The target was an N-acetyltransferase from Vibrio.

Target sequence: MPFTIEPITHKHIDSVAKVIFDSFASNQVDSEHVNEEFLDYLTYMSVTNVESNLGYVAVDSNNEIIAGVLCCDLKEALSFDNADDDSMMAILKELNSKYFETLTVPERSYLQVKFIGVRNDHSGQGIASALINAALNNGRALGFRFVQAESAGSRSQYVFERMGFSAKASVKYDEFLFNGTKPFHATEEHQSIKLMIKKL

Starting minibinder sequence: LRFVSAIYEDDGESYRIVGIMMKEKDGIFEYSIIGPNGPIIVTVEIDEDEKRVRVISVISDSPKNERILRVWLEELLRELQ

Predicted starting complex, target first:
């Protein structure tokens, strides 16, 4: 199936947010986090990616959005993290602190590949790799020197590894505590979340 | 209200303007608003009982954001109803 990779624009916002949302819904680590608020967040991230020119979509021959990648400057992602009341933010904060605690993250140094989703009926066609490549090529041209991803499961971890990312930190879902309880449950394909880093 | 989204119309084109709550304390809310003329940081006091919003401060690099902020604040007010 032919597809093209395009920078994200305003006309793509609702479609790409929905595609990514549906992709996460079918690969649940925590079903309570795949909710209306998460779709709102994906819409927000899609708007930010139109304005930043960091994100990309894959379109088919009918101009339908079949996949997307949303990115940000990691410096900005770290600056608004509020982990006290959100278990997903808490696990991401713990994951990132294992590597970045003693490092300075300047503006425009780490490109974050934040969200990537492919329609289930288009999986296995190299679309995710093509989107990641486009984002990384653009990030390199903009002066980013590293790329970071927070990879939630073995399938995405494998894709990132094949693309030259290395796992620099990990948090196991079955061991993570939030306010004294375990908010996440490991599955065969989702044992840990990994911090994946590549030099550009 | 964690996310507030409004539609801004300019010269025949429509833009989605999205704000996300960054901080909340004692009825004081800070929102980061993303749109076509760069970011806006707005701090508001929200009285949920009286359904009122008072702007405390605005940080923006563009005077073009004045109309965008007004449209976004009208949507925030509507969502309080």
């Amino acid at each position: 199936m032919p597809f093209t990779i395009e920078p994200i624009t305003h006309k793509h916002i609702d479609s790409v947010a929905k595609v990514i949302f549906d992709s996460f819904a079918s690969n649940q680590v925590d079903s309570e986090h795949v909710n209306e608020e998460f779709l709102d967040y994906l819409t927000y991230m899609s708007v930010t990616n139109v304005e930043s020119n960091l994100g990309y979509v894959a379109v088919d021959s009918n101009n339908e959005i079949i996949a997307g990648v949303l990115c940000c400057d990691l410096k900005e992602a770290l600056s608004f993290d509020n982990a006290d009341d959100d278990s997903m933010m808490a696990i991401l904060k713990e994951l990132n602190s294992k590597y970045f605690e003693t490092l300075t993250v300047p503006e425009r140094s780490y490109l974050q590949v934040k969200f990537i989703g492919v329609r289930n009926d288009h999986s296995g066609q190299g679309i995710a790799s093509a989107l990641i490549n486009a984002a990384l090529n653009n990030g390199r041209a903009l002066g980013f020197r590293f790329v970071q991803a927070e990879s939630a499961g073995s399938r995405s971890q494998y894709v990132f590894e094949r693309m030259g990312f290395s796992a620099k930190a990990s948090v196991k879902y079955d061991e993570f505590l939030f306010n004294g309880t375990k908010p996440f449950h490991a599955t065969e394909e989702h044992q840990s979340i990994k911090l994946m880093i590549k030099k550009l | 209200l964690r996310f507030v989204s409004a539609i801004y119309e300019d010269d025949g084109e429509s833009y989605r303007i999205v704000g996300i709550m960054m901080k909340e304390k004692d009825g004081i809310f800070e929102y980061s608003i993303i749109g076509p003329n760069g970011p806006i940081i707005v701090t508001v006091e929200i009285d949920e009982d009286e359904k009122r919003v008072r702007v405390i401060s605005v940080i923006s690099d563009s005077p073009k954001n004045e109309r965008i902020l007004r449209v976004w604040l009208e949507e925030l007010l509507r969502e309080l109803q």

Every structure and binding effect I describe was predicted by a model, and none was measured in an experiment.

## Mutant 1: position 32

The model suggested that S to K at binder position 32 left affinity higher than before. The serine had only grazed target Y44, and the lysine found no steady partner. Elsewhere, binder R16 gained packing against target I13, so the benefit may have been indirect. K32 was carried forward.

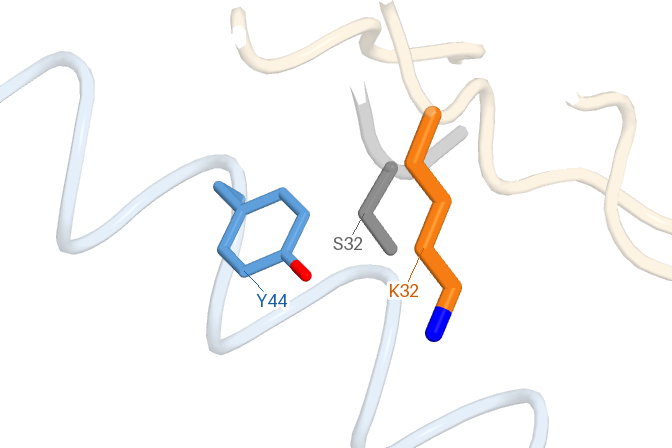
S to K at binder position 32 beside target Y44, with the old side chain gray, the new one orange and the target blue. Dashes in these pictures mark polar contacts in a single prediction; the text counts only contacts that most of the models share.

## Mutant 2: position 16

If I had to sum up the prediction for R to Y at position 16, it'd be far worse. From the binder's second strand, arginine had formed a salt bridge with target D14 and lain against I13, T43 and V47. The mutant could not be placed with confidence, plausibly because tyrosine lacks both the charge and the flexible reach. R16 stayed.

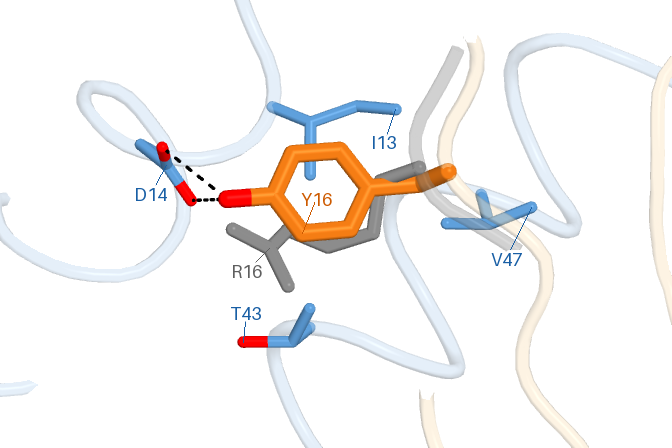
R to Y at binder position 16, with target I13, D14, T43 and V47.

## Mutant 3: positions 20 and 34

Predicted affinity after I to Y at position 20 and I to F at position 34: greatly reduced. Both binder isoleucines had rested on target Y44, with I34, on the third strand, also reaching target V47 and T48. No reliable binding arrangement emerged. The rings may have crowded the interface, but this mutant alone could not apportion blame, and neither was kept.

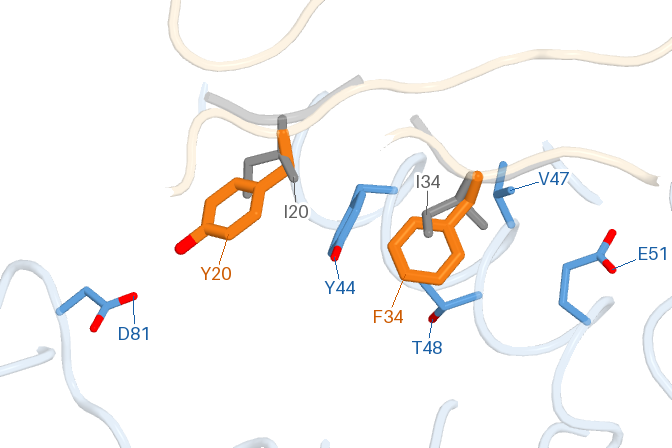
I to Y at binder position 20 and I to F at 34, with target Y44, V47, T48, E51 and D81.

## Mutant 4: position 20

With I to Y at position 20 alone, modelled binding deteriorated relative to the best design so far. Tyrosine packed against target Y44 just as isoleucine had, so the contacts did not explain the loss. It was milder than the paired loss, suggesting that binder F34 had added damage of its own. I20 remained.

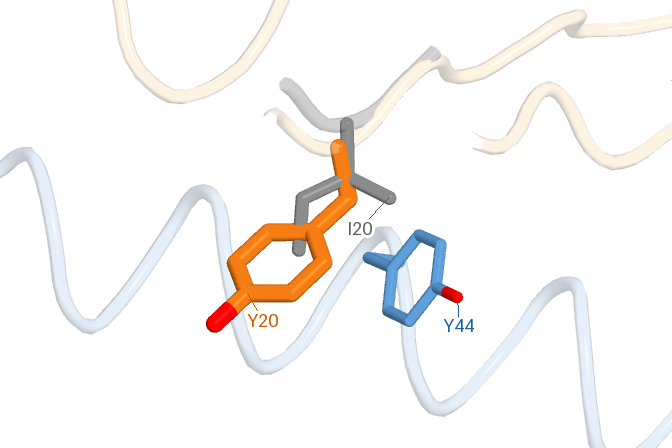
I to Y at binder position 20, with target Y44.

## Mutant 5: position 18

According to the model, V to A at position 18 raised affinity. Alanine, on the second strand, kept valine's contacts with target Y44 and V47, while binder I34 picked up packing against target E51. My inference was that a smaller side chain let the strands settle more comfortably against the target helix. This became the best design so far.

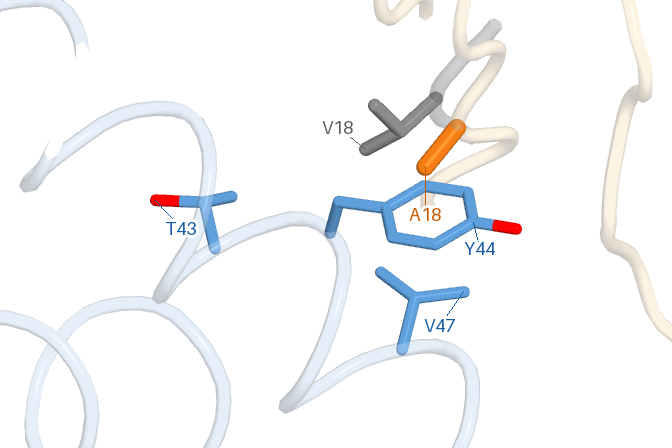
V to A at binder position 18, with target T43, Y44 and V47.

## Mutant 6: position 18

In brief, the computed verdict on A to L at position 18 was much worse. Alanine had fitted against target Y44 and V47, whereas leucine left the model unsure where the binder sat. With alanine already ahead of valine, this pointed to a tight space. A18 was retained.

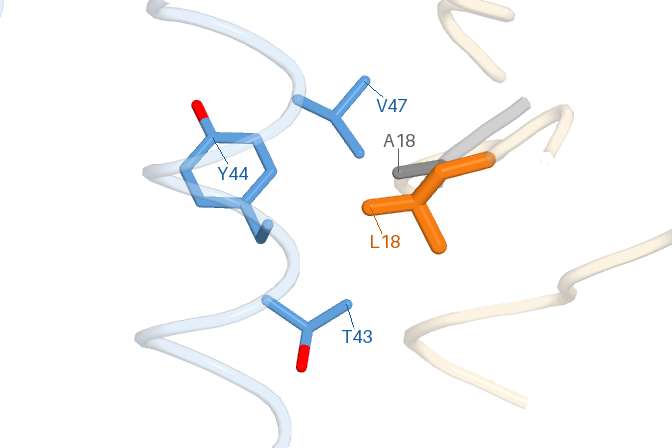
A to L at binder position 18, with target T43, Y44 and V47.

## Mutant 7: positions 20 and 34

Expected affinity after I to E at position 20 and I to L at position 34: sharply reduced. Binder E20 still lay against target Y44 and added a hydrogen bond to it. Binder L34 held target Y44, V47 and T48 but lost E51, while binder R16 gained target T43. Partly burying an acid could have been costly, as could reshaping position 34. I couldn't separate the two, and both were dropped.

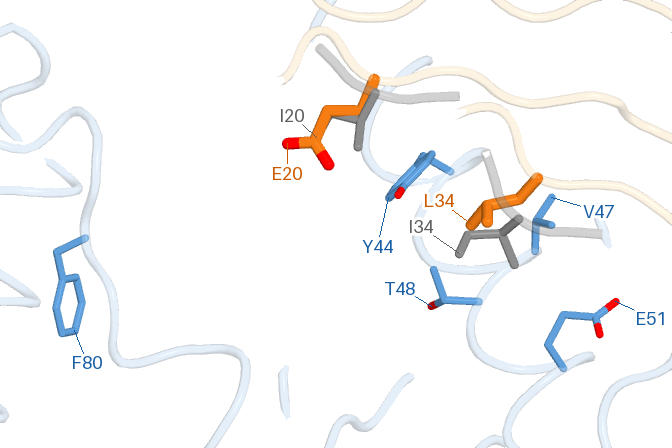
I to E at binder position 20 and I to L at 34, with target Y44, V47, T48, E51 and F80.

## Mutant 8: position 22

For M to I at position 22, predicted binding stayed about level with the best design so far. Neither side chain at this second-strand site made lasting contact with the target, which probably explained the indifference. Methionine stayed.

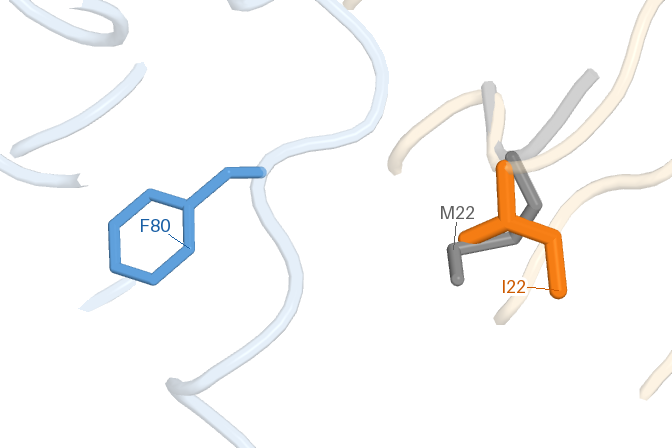
M to I at binder position 22, with target F80.

## Mutant 9: position 2

The model suggested that R to K at position 2 left affinity roughly where it was. From this binder loop, either residue formed a salt bridge with target E37, so the positive charge seemed to matter more than the group carrying it. R2 remained.

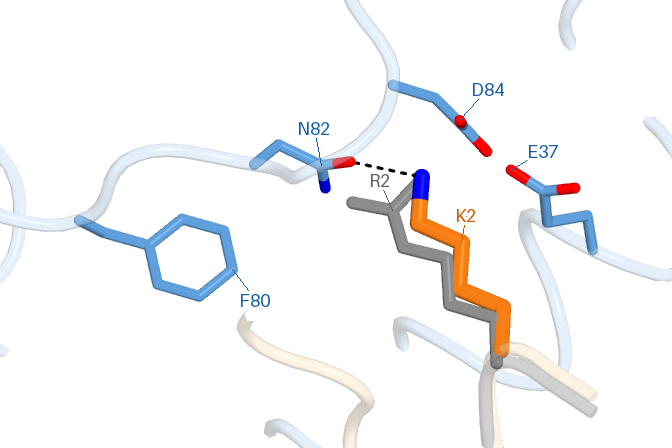
R to K at binder position 2, with target E37, F80, N82 and D84.

## Mutant 10: position 20

If I had to put the prediction for I to L at position 20 in a word, it'd be neutral. Leucine, equally large and similarly hydrophobic, preserved the packing against target Y44, which apparently tolerated either branching pattern. The substitution was not adopted.

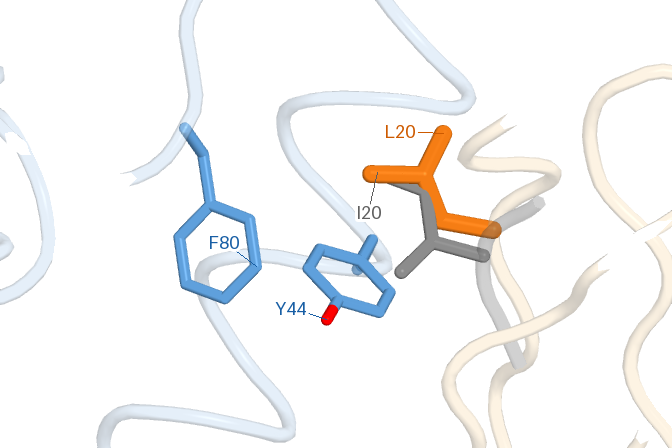
I to L at binder position 20, with target Y44 and F80.

## Mutant 11: position 15

Computed affinity after Y to F at position 15: essentially unchanged. Both rings leaned on target H10 from the second strand, implying that the tyrosine hydroxyl contributed little. The best design so far kept Y15.

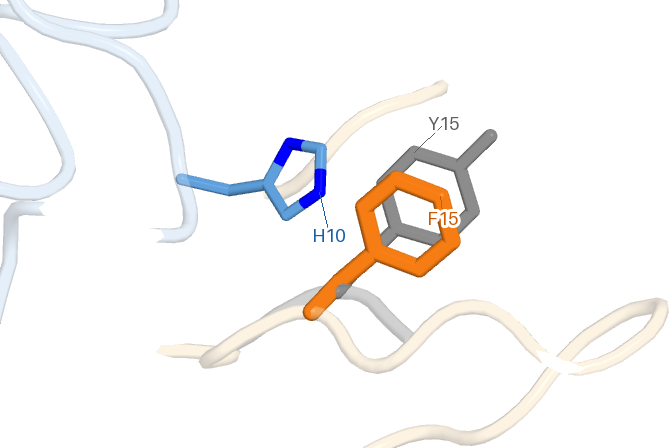
Y to F at binder position 15, with target H10.

## Mutant 12: position 36

With P to R at position 36, modelled binding held near that of the best design so far. Proline in this binder loop had brushed target E51, and arginine only skimmed E51 and H10. Opposite charges were close, yet no salt bridge formed. Proline stayed.

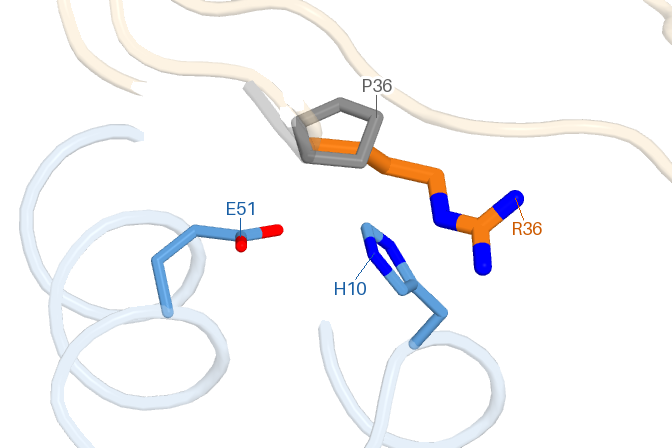
P to R at binder position 36, with target H10 and E51.

## Mutant 13: position 32

The model indicated that K to L at position 32 left affinity far lower than before. Lysine had made only glancing contact with target Y44, yet leucine gave no trustworthy complex. Lysine over serine over leucine hinted at a preference for polarity, especially positive charge, though direct contacts did not explain it. K32 was kept.

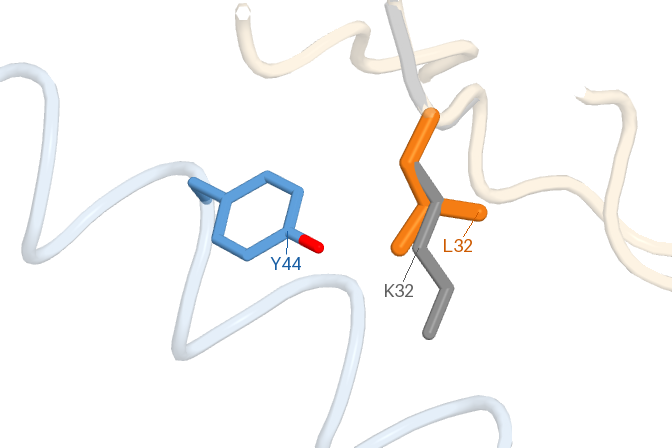
K to L at binder position 32, laid onto the earlier design's pose, with target Y44.

## Mutant 14: positions 15 and 20

My one-word summary of the prediction for Y to Q at position 15 with I to R at position 20 would be better. Binder Q15 maintained contact with target H10, binder R20 packed against target Y41 as well as Y44, and binder R2 added packing against target E37. Arginine's length and flat, charged tip can suit aromatic neighbours, but neither substitution was tried alone, so neither earned sole credit. Both were carried forward.

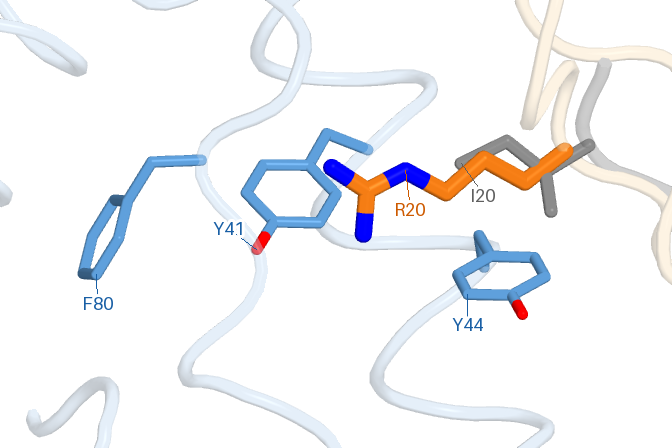
I to R at binder position 20, with target Y41, Y44 and F80.

## Mutant 15: position 34

Predicted affinity after I to N at position 34: reduced. Isoleucine had packed across target Y44, V47, T48 and E51, and asparagine traded that for hydrogen bonds to Y44 and T48. These probably failed to repay the lost hydrophobic contact and the cost of taking an amide out of water. I34 stayed.

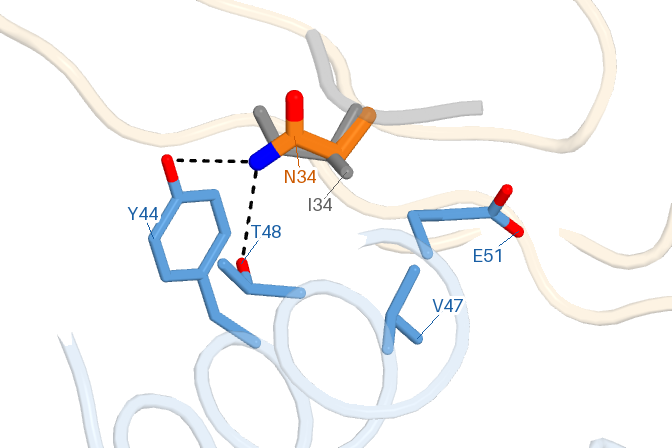
I to N at binder position 34, with target Y44, V47, T48 and E51.

## Mutant 16: position 18

For A to E at position 18, expected binding deteriorated badly relative to the best design so far. Glutamate still met target Y44 and V47, but presumably forced both bulk and charge into a snug, largely nonpolar spot. Alanine was retained.

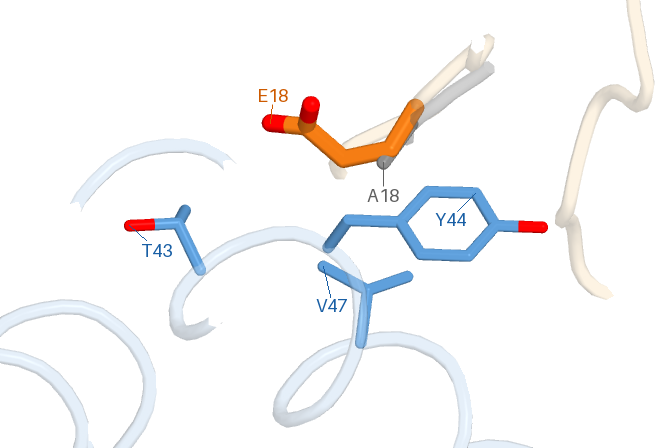
A to E at binder position 18, with target T43, Y44 and V47.

## What the predictions favored

The best design overall was mutant 14, with predicted binding far better than the start. It carried Y to Q at position 15, V to A at position 18, I to R at position 20 and S to K at position 32.

Final sequence: LRFVSAIYEDDGESQRIAGRMMKEKDGIFEYKIIGPNGPIIVTVEIDEDEKRVRVISVISDSPKNERILRVWLEELLRELQ

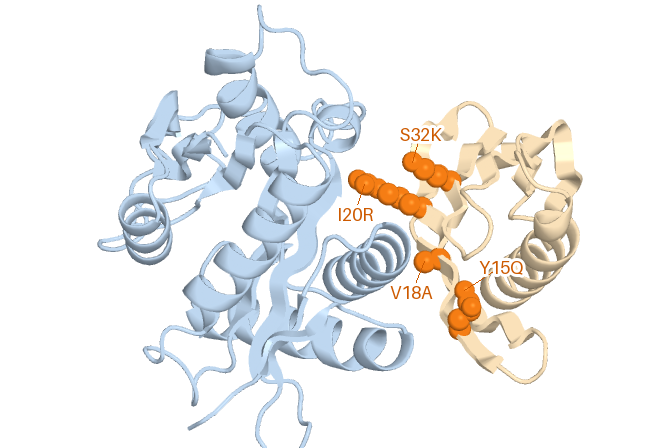
The final complex, with the target pale blue, the binder pale orange and side chains that differ from the start as orange spheres.

So what did this target want? The predictions favored binder strands lying against the target helix bearing Y41, Y44 and V47, with a small alanine at binder position 18 and a hydrophobic isoleucine at 34. Position 20 accepted isoleucine or leucine, and did best as arginine paired with glutamine at 15, beside target H10. Binder F3 covered target E37, D40, Y41 and Y44, though it was never varied.

Around that core, the predictions favored positive binder residues: R16 facing target D14, arginine or lysine at 2 facing target E37, and K32 despite its lack of a steady partner. They disfavored bulk or acid at 18, tyrosine at 16 or 20, leucine at 32, the pairing of E20 with L34, and giving up the packing at 34 for hydrogen bonds.